A binder for this site on a Bacillus DUF2247 family protein faces a mixed chemical surface. Helices present methionine, valine, leucine and tryptophan side chains, while charged residues and backbone groups lie close by. The problem is to cover the nonpolar part without leaving polar groups stripped of water and short of partners.

Target sequence: MKITLNTFKVHHVNYDWKTLYVGLKQEWINKIEVMNYAVEYLMNHPVVQQEEILELAWGDKDEIEEAILNIIRVEENSFYAIEKRKWRYVILLEVKSKYSDHATELLGKLAEVYADMNYPEDMEDFIHYQPSNNRCNSCLYFYEKNINGLCNLFQDFLVKEKQNIQNGLPL

The starting binder is a 117-residue nanobody: QVQLQESGGGLVQPGGSLRLSCAASGSISSISNVGWYRQAPGKQRELVAAILIFNFLWYADSVKGRFTISRDNAKNTVYLQMNSLKPEDTAVYYCTAYDIVPSKDYWGQGTQVTVSS

Structure prediction before any mutation:
């Protein structure tokens, strides 16, 4: 799944240099998206002549993460966990958008995000586990009924998560 | 493989104008960024004007309102129109390009611009 600045735009989630730093550090975006943001920044701030921003906009910069930190000028620890939570939310919105018509596939993708985010406790309630014994008819029936329940829990989680990121809560 | 060659430099009086041209041997329409650097004696190179992605035109504060960058993709040429020239604009001007894929710098050999009475 490809994440770009447009992913944030279509889901109406704000992004800034802190967001780009965390995304680059976690390898959710590449240097091309950082260059795109640097140009957007210059377009919206026409009096800015800061060398780091211009170098990122030109694209020929080796120490990209360090350049972004120089632009931010605050300690990484003050924003990293907050921005990582915002990234999880955007990734989950994109997964929902792409797989909403295929509940079993959606739940599988949610388990992938859960693992990628190092198994956060707040996601455990809707993580899909397949029955280990496929020959149990009662187990298969219960499993299929539980899929809709897990999808509903995921929807409830997204509603709460929107508020959580608006309040700046960290992972 | 793109090669860049500048022309149009020279000696001009303060208040005068020059137009620099940069001919490319290959297509520049797919290259992410094109622009002009300058380097005065004893100083670091500085980016003066650029055409960046999204066709965003960027100018250094020292040249805003006086310089205009453009390109003609059919002629594979980048231009720098320099008006109201000042002695401070005296430098070697380099046509440059940067292609992100592959990561590749392209530089011309430079053309001297001298603004003097």
């Amino acid at each position: 799944m490809k994440i770009t600045l447009n992913t944030f735009k279509v889901h109406h989630v704000n992004y800034d240099w802190k967001t780009l730093y965390v995304g680059l550090k976690q390898e959710w975006i590449n240097k091309i998206e950082v260059m795109n943001y640097a140009v957007e920044y210059l377009m919206n701030h026409p009096v800015v002549q800061q060398e780091e921003i211009l170098e990122l906009a030109w694209g020929d910069k080796d120490e990209i993460e360090e350049a972004i930190l120089n632009i931010i000028r605050v300690e990484e620890n003050s924003f990293y966990a907050i921005e990582k939570r915002k990234w999880r939310y955007v990734i989950l919105l994109e997964v929902k958008s792409k797989y909403s018509d295929h509940a079993t596939e959606l739940l599988g993708k949610l388990a992938e995000v859960y693992a990628d985010m190092n198994y956060p406790e707040d996601m455990e309630d809707f993580i899909h586990y397949q029955p280990s014994n496929n020959r149990c008819n009662s187990c298969l029936y219960f499993y299929e009924k539980n899929i809709n329940g897990l999808c509903n829990l995921f929807q409830d989680f997204l509603v709460k998560e929107k508020q959580n990121i608006q309040n700046g809560l960290p992972l | 493989q793109v090669q860049l060659q500048e022309s149009g430099g020279g000696l001009v009086q303060p208040g005068g104008s020059l137009r620099l041209s940069c001919a490319a041997s290959g297509s520049i329409s797919s290259i992410s960024n094109v622009g002009w650097y300058r380097q005065a004696p004893g100083k670091q190179r500085e980016l003066v004007a650029a055409i960046l992605i999204f066709n965003f035109l960027w100018y250094a504060d020292s040249v805003k309102g006086r310089f205009t960058i453009s390109r003609d993709n059919a002629k594979n040429t980048v231009y720098l129109q320099m008006n109201s020239l000042k002695p401070e604009d005296t430098a070697v001007y380099y046509c440059t390009a940067y292609d992100i894929v592959p990561s590749k710098d392209y530089w011309g050999q430079g053309t001297q611009v001298t603004v003097s009475s």

Numbering is sequential along each chain and follows no antibody scheme. Every structure and binding outcome here is a prediction from a modeled interface, not a measurement.

At the start, binder residues Asn33, Leu47, Ala50, Leu52, Thr96 and Tyr98 surround target Trp58. In CDR2, Ile53, Phe54 and Phe56 cover the helical stretch from target Met35 to Met43, while CDR3 reaches target Lys31 and Asp60. Each step makes its changes in the working design, the best binder so far, and is compared with it.

## Step 1: positions 97 and 100

For the variant with p.Ala97Thr and p.Ile100Trp, predicted affinity falls sharply. In the working design, CDR3 residue Ala97 only grazes target Trp58, whereas Ile100 rests against target Lys31, Ile32 and Met35. The variant cannot be placed reliably on the target. An indole may be too bulky for the isoleucine's space, but the two changes are not separated.

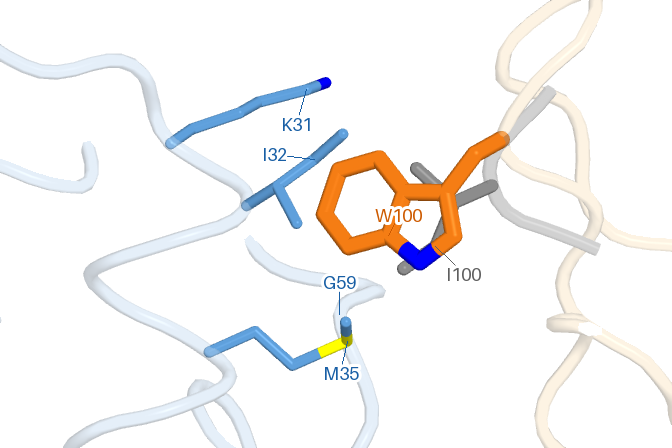
The p.Ile100Trp change, old side chain in gray and new in orange, with target Lys31, Ile32 and Met35 in blue. In every panel, a dashed line is a polar contact in that particular model; the text counts only contacts that most of the models share.

## Step 2: positions 33 and 98

Relative to the working design, p.Asn33Thr with p.Tyr98Ile is predicted to strongly disfavor complex formation. Asn33 in CDR1 and Tyr98 in CDR3 both lie against target Trp58, and they hydrogen bond to the backbone of target Trp58 and Gly59, respectively. No dependable complex emerges for the variant. The β-branched replacements may be unable to reproduce these bonds, and either could be responsible.

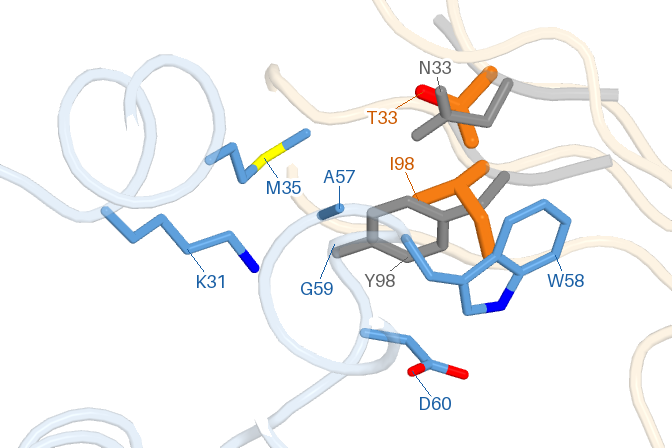
The p.Asn33Thr and p.Tyr98Ile changes beside target Trp58, Gly59 and Asp60.

## Step 3: position 98

When p.Tyr98Ser is put into the binder, predicted affinity falls. Serine still touches target Trp58 and hydrogen bonds to its backbone, but gives up the tyrosine's contacts with target Gly59 and Asp60. Binder Leu47 also leaves target Leu54, and binder Ser103 loses its bond to target Lys31. A hydroxyl on so short a side chain apparently cannot replace the reach of tyrosine.

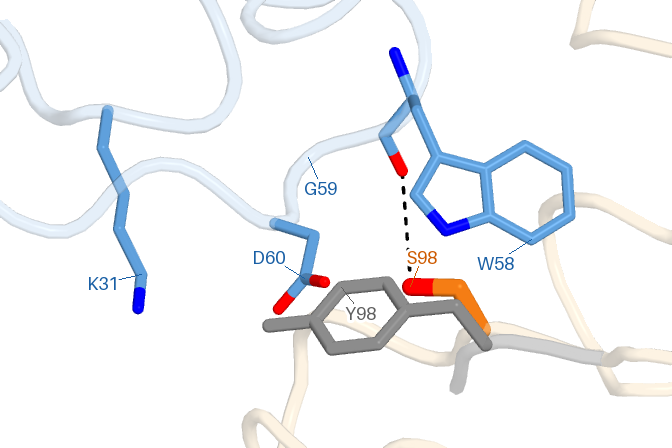
The p.Tyr98Ser change with target Lys31, Trp58, Gly59 and Asp60.

## Step 4: positions 34 and 56

The pair p.Val34Thr and p.Phe56Val underperforms the working design in predicted binding. Val34 in CDR1 has only marginal contact with target Trp58, while Phe56 in CDR2 covers target Val39, Leu42 and Met43. A smaller valine plausibly leaves this nonpolar patch underfilled, although the variant's binding geometry is uncertain and the threonine may contribute.

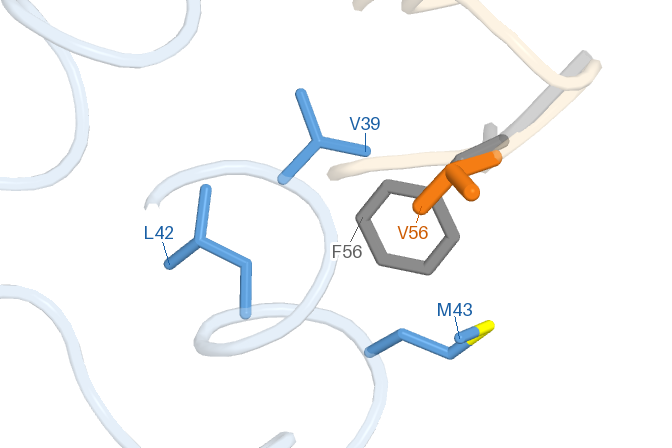
The p.Phe56Val change with target Val39, Leu42 and Met43.

## Step 5: position 54

With p.Phe54Leu applied, binding is expected to be enhanced, and the variant becomes the working design. The CDR2 phenylalanine contacts target Asn36 and Val39, and leucine keeps only Val39. Elsewhere, binder Asn33 gains a hydrogen bond to the backbone of target Ala57, and binder Tyr98 replaces Ser103 as the hydrogen-bond partner of target Lys31. The smaller side chain may let neighboring loops settle more favorably.

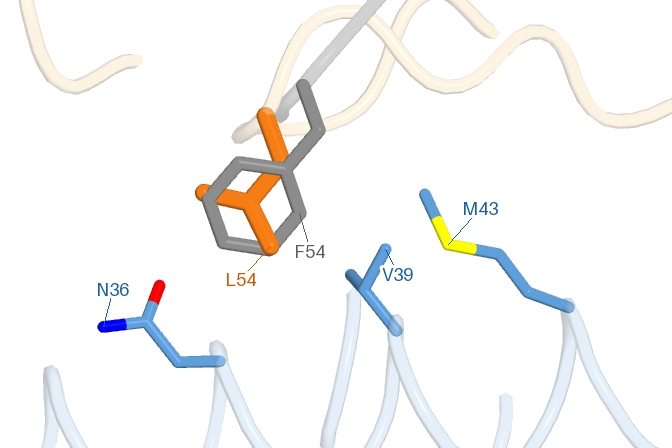
The p.Phe54Leu change beside target Asn36, Val39 and Met43.

## Step 6: position 103

For the p.Ser103Asp variant, predicted affinity drops steeply. Ser103 in CDR3 now only brushes target Lys31, and the variant yields no trustworthy arrangement, so contacts do not explain the loss. Aspartate could in principle pair with the lysine. However, binder Asp105 already lies near target Asp60, and another carboxylate may be costly in this background.

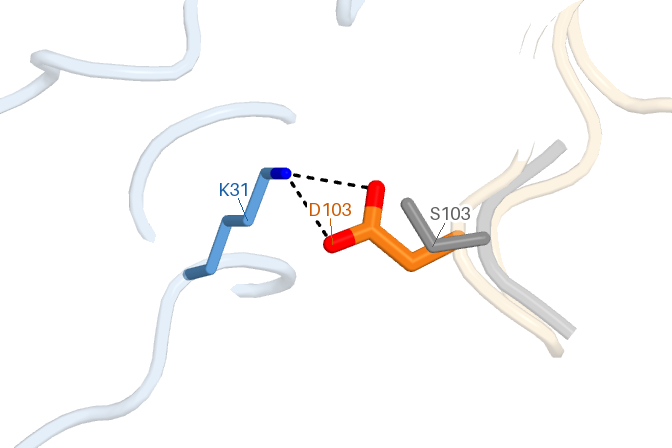
The p.Ser103Asp change with target Lys31.

## Step 7: positions 31 and 33

In the model, p.Ile31Phe with p.Asn33His seems to disfavor complex formation strongly. Of these CDR1 residues, Ile31 has no consistent target contact, while Asn33 bonds to the backbone of target Ala57 and Trp58. The variant's placement is unresolved. An imidazole may fit poorly where the smaller amide sits, though an effect of phenylalanine on the loop cannot be excluded.

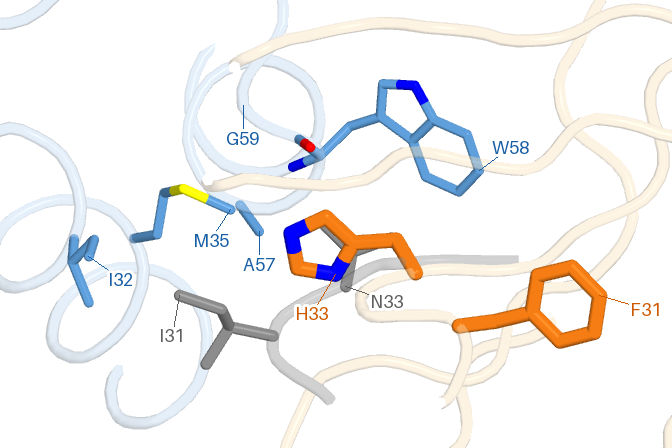
The p.Ile31Phe and p.Asn33His changes, laid onto the earlier design's pose, with target Met35, Ala57 and Trp58.

## Step 8: position 56

Putting p.Phe56Tyr into the binder greatly lowers predicted affinity. The change adds only a hydroxyl to the ring that lies on target Val39, Leu42 and Met43, yet no reliable complex results. A likely reason is that the hydroxyl crowds this nonpolar patch or must shed water without finding a partner.

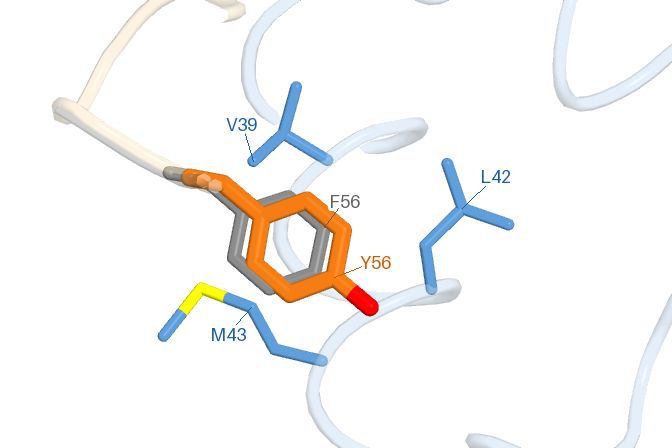
The p.Phe56Tyr change beside target Val39, Leu42 and Met43.

## Step 9: position 34

The p.Val34Leu variant roughly matches the working design in predicted binding and is not carried forward. Both side chains make only glancing contact with target Trp58, which suggests that this position contributes little directly. Binder Asn33 loses its bond to the target Ala57 backbone, with no evident net cost.

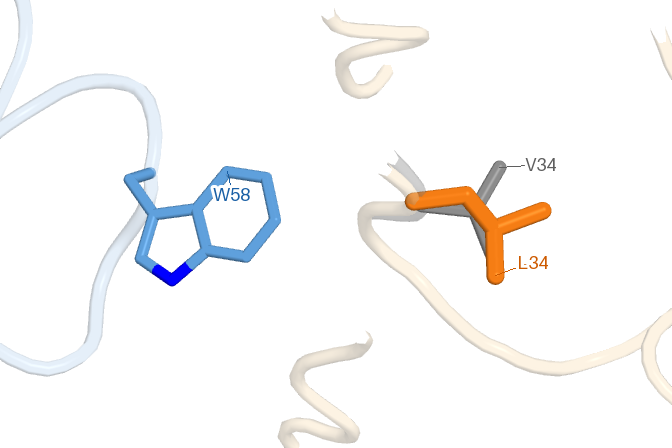
The p.Val34Leu change with target Trp58.

## Step 10: position 53

With p.Ile53Phe applied, modeled binding is greatly reduced. Ile53 in CDR2 fits against target Met35, Asn36 and Val39, whereas the variant has no well-defined position on the target. Both residues are hydrophobic, so the difficulty probably lies in accommodating a broad, rigid ring against the helix.

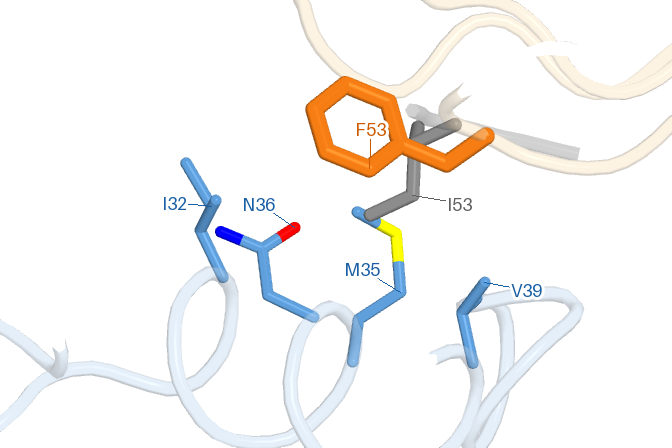
The p.Ile53Phe change with target Met35, Asn36 and Val39.

## Step 11: positions 96 and 105

For the CDR3 variant with p.Thr96Gln and p.Asp105Tyr, computed affinity falls sharply. Glutamine keeps the threonine's contact with target Trp58 and adds a hydrogen bond. Tyrosine lies against target Asp60, removing the close approach of two negative charges. These contacts look favorable and do not account for the result; crowding by the larger side chains is one possibility.

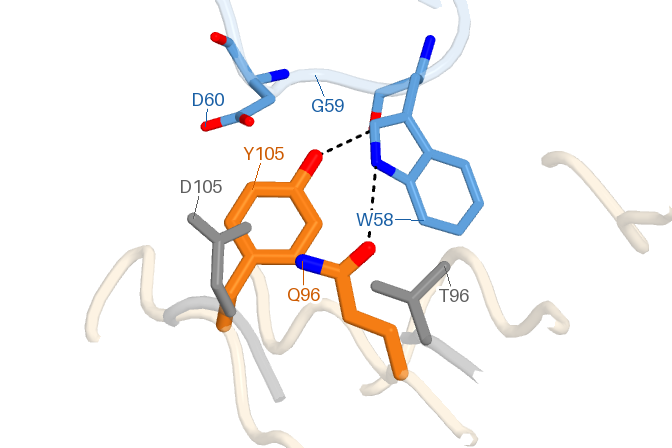
The p.Thr96Gln and p.Asp105Tyr changes beside target Trp58, Gly59 and Asp60.

## Step 12: position 33

Relative to the working design, p.Asn33Gly is predicted to disfavor complex formation heavily. Glycine removes the side chain of a residue that touches target Trp58 and bonds to the backbone there and at Ala57. It may also loosen CDR1. The variant cannot be positioned with confidence, but this isolated change supports a specific role for the asparagine.

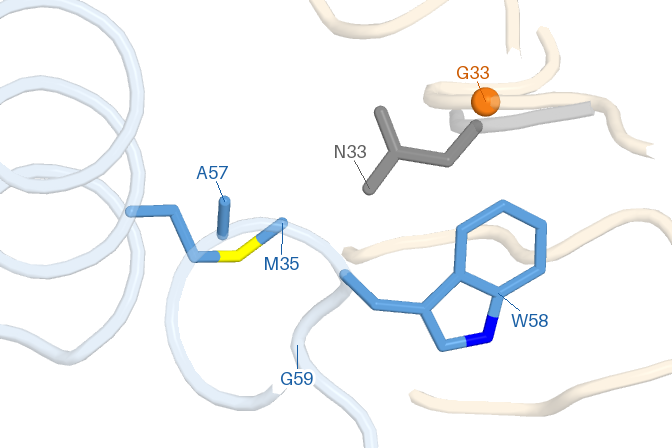
The p.Asn33Gly change, laid onto the earlier design's pose, with target Ala57, Trp58 and Gly59.

## Step 13: positions 52 and 98

When p.Leu52Phe and p.Tyr98Arg enter the binder, predicted affinity holds about level, and neither is retained. Phe52 in CDR2 keeps the leucine's contacts with target Val39 and Trp58 and adds Ala57. Arg98 preserves the tyrosine's contacts from target Trp58 to Asp60, including the Gly59 backbone bond, but not the bond to Lys31.

The binder's own Trp58 gains contact with target Gln49, while binder Leu47 and Leu54 part from target Leu54 and Val39, respectively. Gains and losses may cancel, with the long, polar-tipped arginine partly standing in for tyrosine.

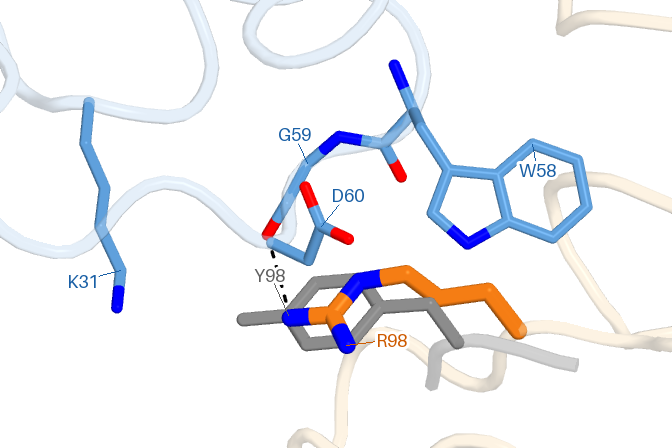
The p.Tyr98Arg change with target Lys31, Trp58, Gly59 and Asp60.

## Step 14: positions 97 and 105

The pair p.Ala97Arg and p.Asp105Thr outperforms the working design in predicted binding, and both changes are carried forward. Arg97, like the alanine, scarcely meets target Trp58. Thr105 hydrogen bonds to target Asp60, where the aspartate presents a like charge. Exchanging repulsion for a compact hydrogen-bond donor is a plausible explanation, although the arginine's positive charge may also help.

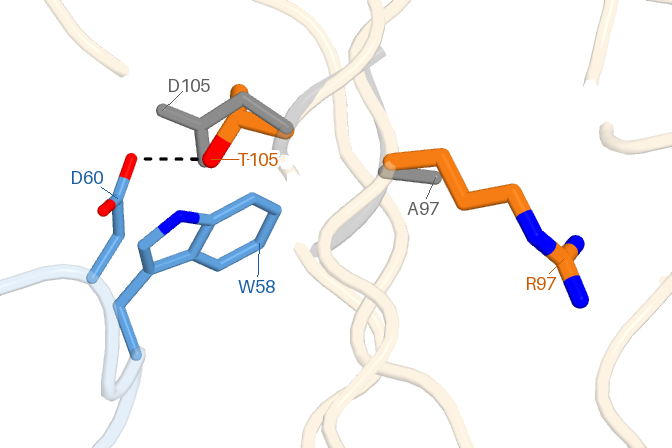
The p.Ala97Arg and p.Asp105Thr changes beside target Trp58 and Asp60.

## Step 15: positions 53 and 103

With p.Ile53Arg and p.Ser103Asp applied, predicted binding is enhanced, and both join the working design. Arg53 keeps the isoleucine's contact with target Met35, gives up Val39 and hydrogen bonds to Asn36. Asp103 turns a marginal contact with target Lys31 into a salt bridge, despite lying near target Asp60. Binder Leu52 also reaches target Ala57, and binder Thr105 gains a hydrogen bond to target Trp58.

The same aspartate is strongly unfavorable in step 6. The removal of binder Asp105 and the arrival of Arg97 and Arg53 may now offset its charge, but their contributions are not isolated.

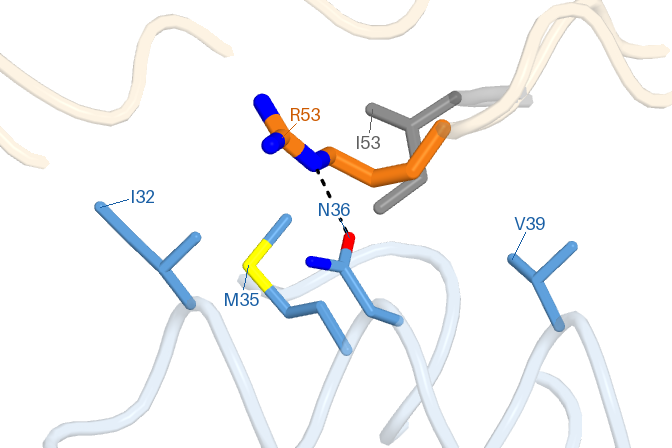
The p.Ile53Arg change with target Met35, Asn36 and Val39.

## Step 16: position 105

For the p.Thr105His variant, predicted affinity falls. Threonine hydrogen bonds to both target Trp58 and Asp60; histidine touches both but bonds only to Asp60. Binder Tyr98 also loses a contact it has by now with target Met35. A small hydroxyl-bearing residue appears to suit this space better than a ring.

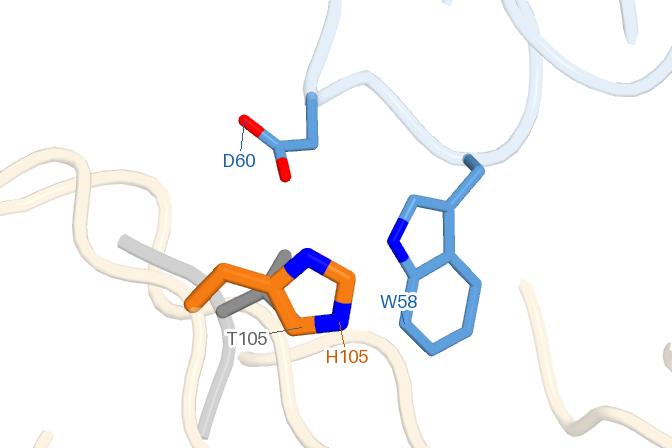
The p.Thr105His change beside target Trp58 and Asp60.

## Step 17: position 98

Relative to the working design, p.Tyr98Leu is computed to disfavor complex formation severely. Tyrosine spans target Met35, Trp58, Gly59 and Asp60, with hydrogen bonds to Lys31 and the Gly59 backbone. The variant gives no credible binding geometry, probably because leucine offers neither the length nor the polar end.

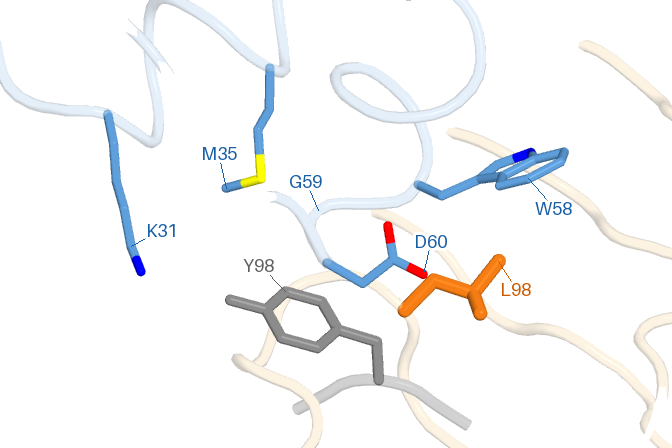
The p.Tyr98Leu change with target Lys31, Met35, Trp58 and Gly59.

## Step 18: positions 50 and 100

When p.Ala50Pro and p.Ile100Asp are put into the binder, predicted affinity falls steeply. Pro50 in CDR2 presses on target Trp58, which the alanine now only skims, and binder Tyr37 also reaches it. Asp100 keeps the isoleucine's contact with target Ile32 but loses Met35. Binder Tyr98 loses its bond to the target Gly59 backbone and its contact with Asp60, while binder Asp103 is no longer near that like charge.

A carboxylate on nonpolar surface may be costly, and proline may distort the backbone, but the effects cannot be separated.

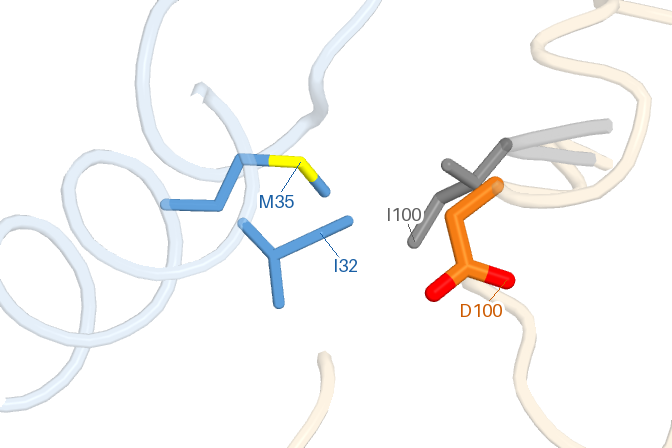
The p.Ile100Asp change beside target Ile32 and Met35.

## The resulting design and the site's preferences

The best design overall comes from step 15. It carries p.Ile53Arg, p.Phe54Leu, p.Ala97Arg, p.Ser103Asp and p.Asp105Thr, has a confidently modeled interface, and is predicted to bind far better than the starting nanobody.

Final sequence: QVQLQESGGGLVQPGGSLRLSCAASGSISSISNVGWYRQAPGKQRELVAAILRLNFLWYADSVKGRFTISRDNAKNTVYLQMNSLKPEDTAVYYCTRYDIVPDKTYWGQGTQVTVSS

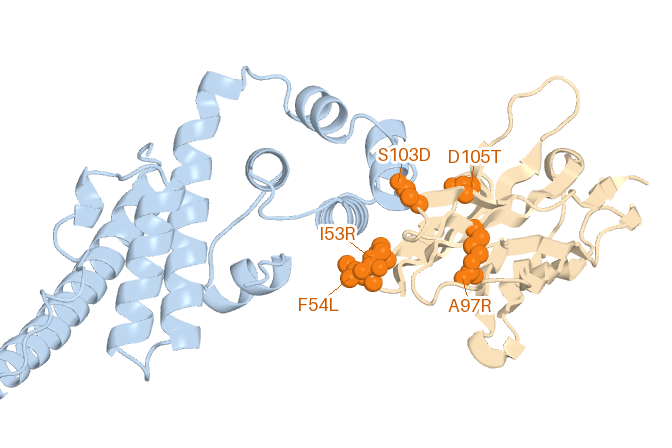
The whole final complex, with the target in pale blue, the binder in pale orange and side chains that differ from the start as orange spheres.

The predictions favor a binder that surrounds target Trp58 and hydrogen bonds to the adjoining backbone. This calls for asparagine at binder position 33 and a long, polar-tipped residue at 98, where tyrosine is best supported, with Leu52 and Thr96 alongside. Against the target's helical surface, they favor phenylalanine at 56, leucine at 54 and retention of isoleucine at 100. Binder Leu47, Trp58 and Asp61 extend the interface to target Leu54 and Gln49, but remain untested.

Among the polar contacts, the favored combination is Arg53 facing target Asn36, Asp103 facing target Lys31 and Thr105 facing target Asp60, accompanied by Arg97. These arrive in pairs and are best treated as a set. The predictions argue against glycine at 33, serine or leucine at 98, an added hydroxyl at 56, rings at 53 or 105, and an acid at 103 without the accompanying changes in charge.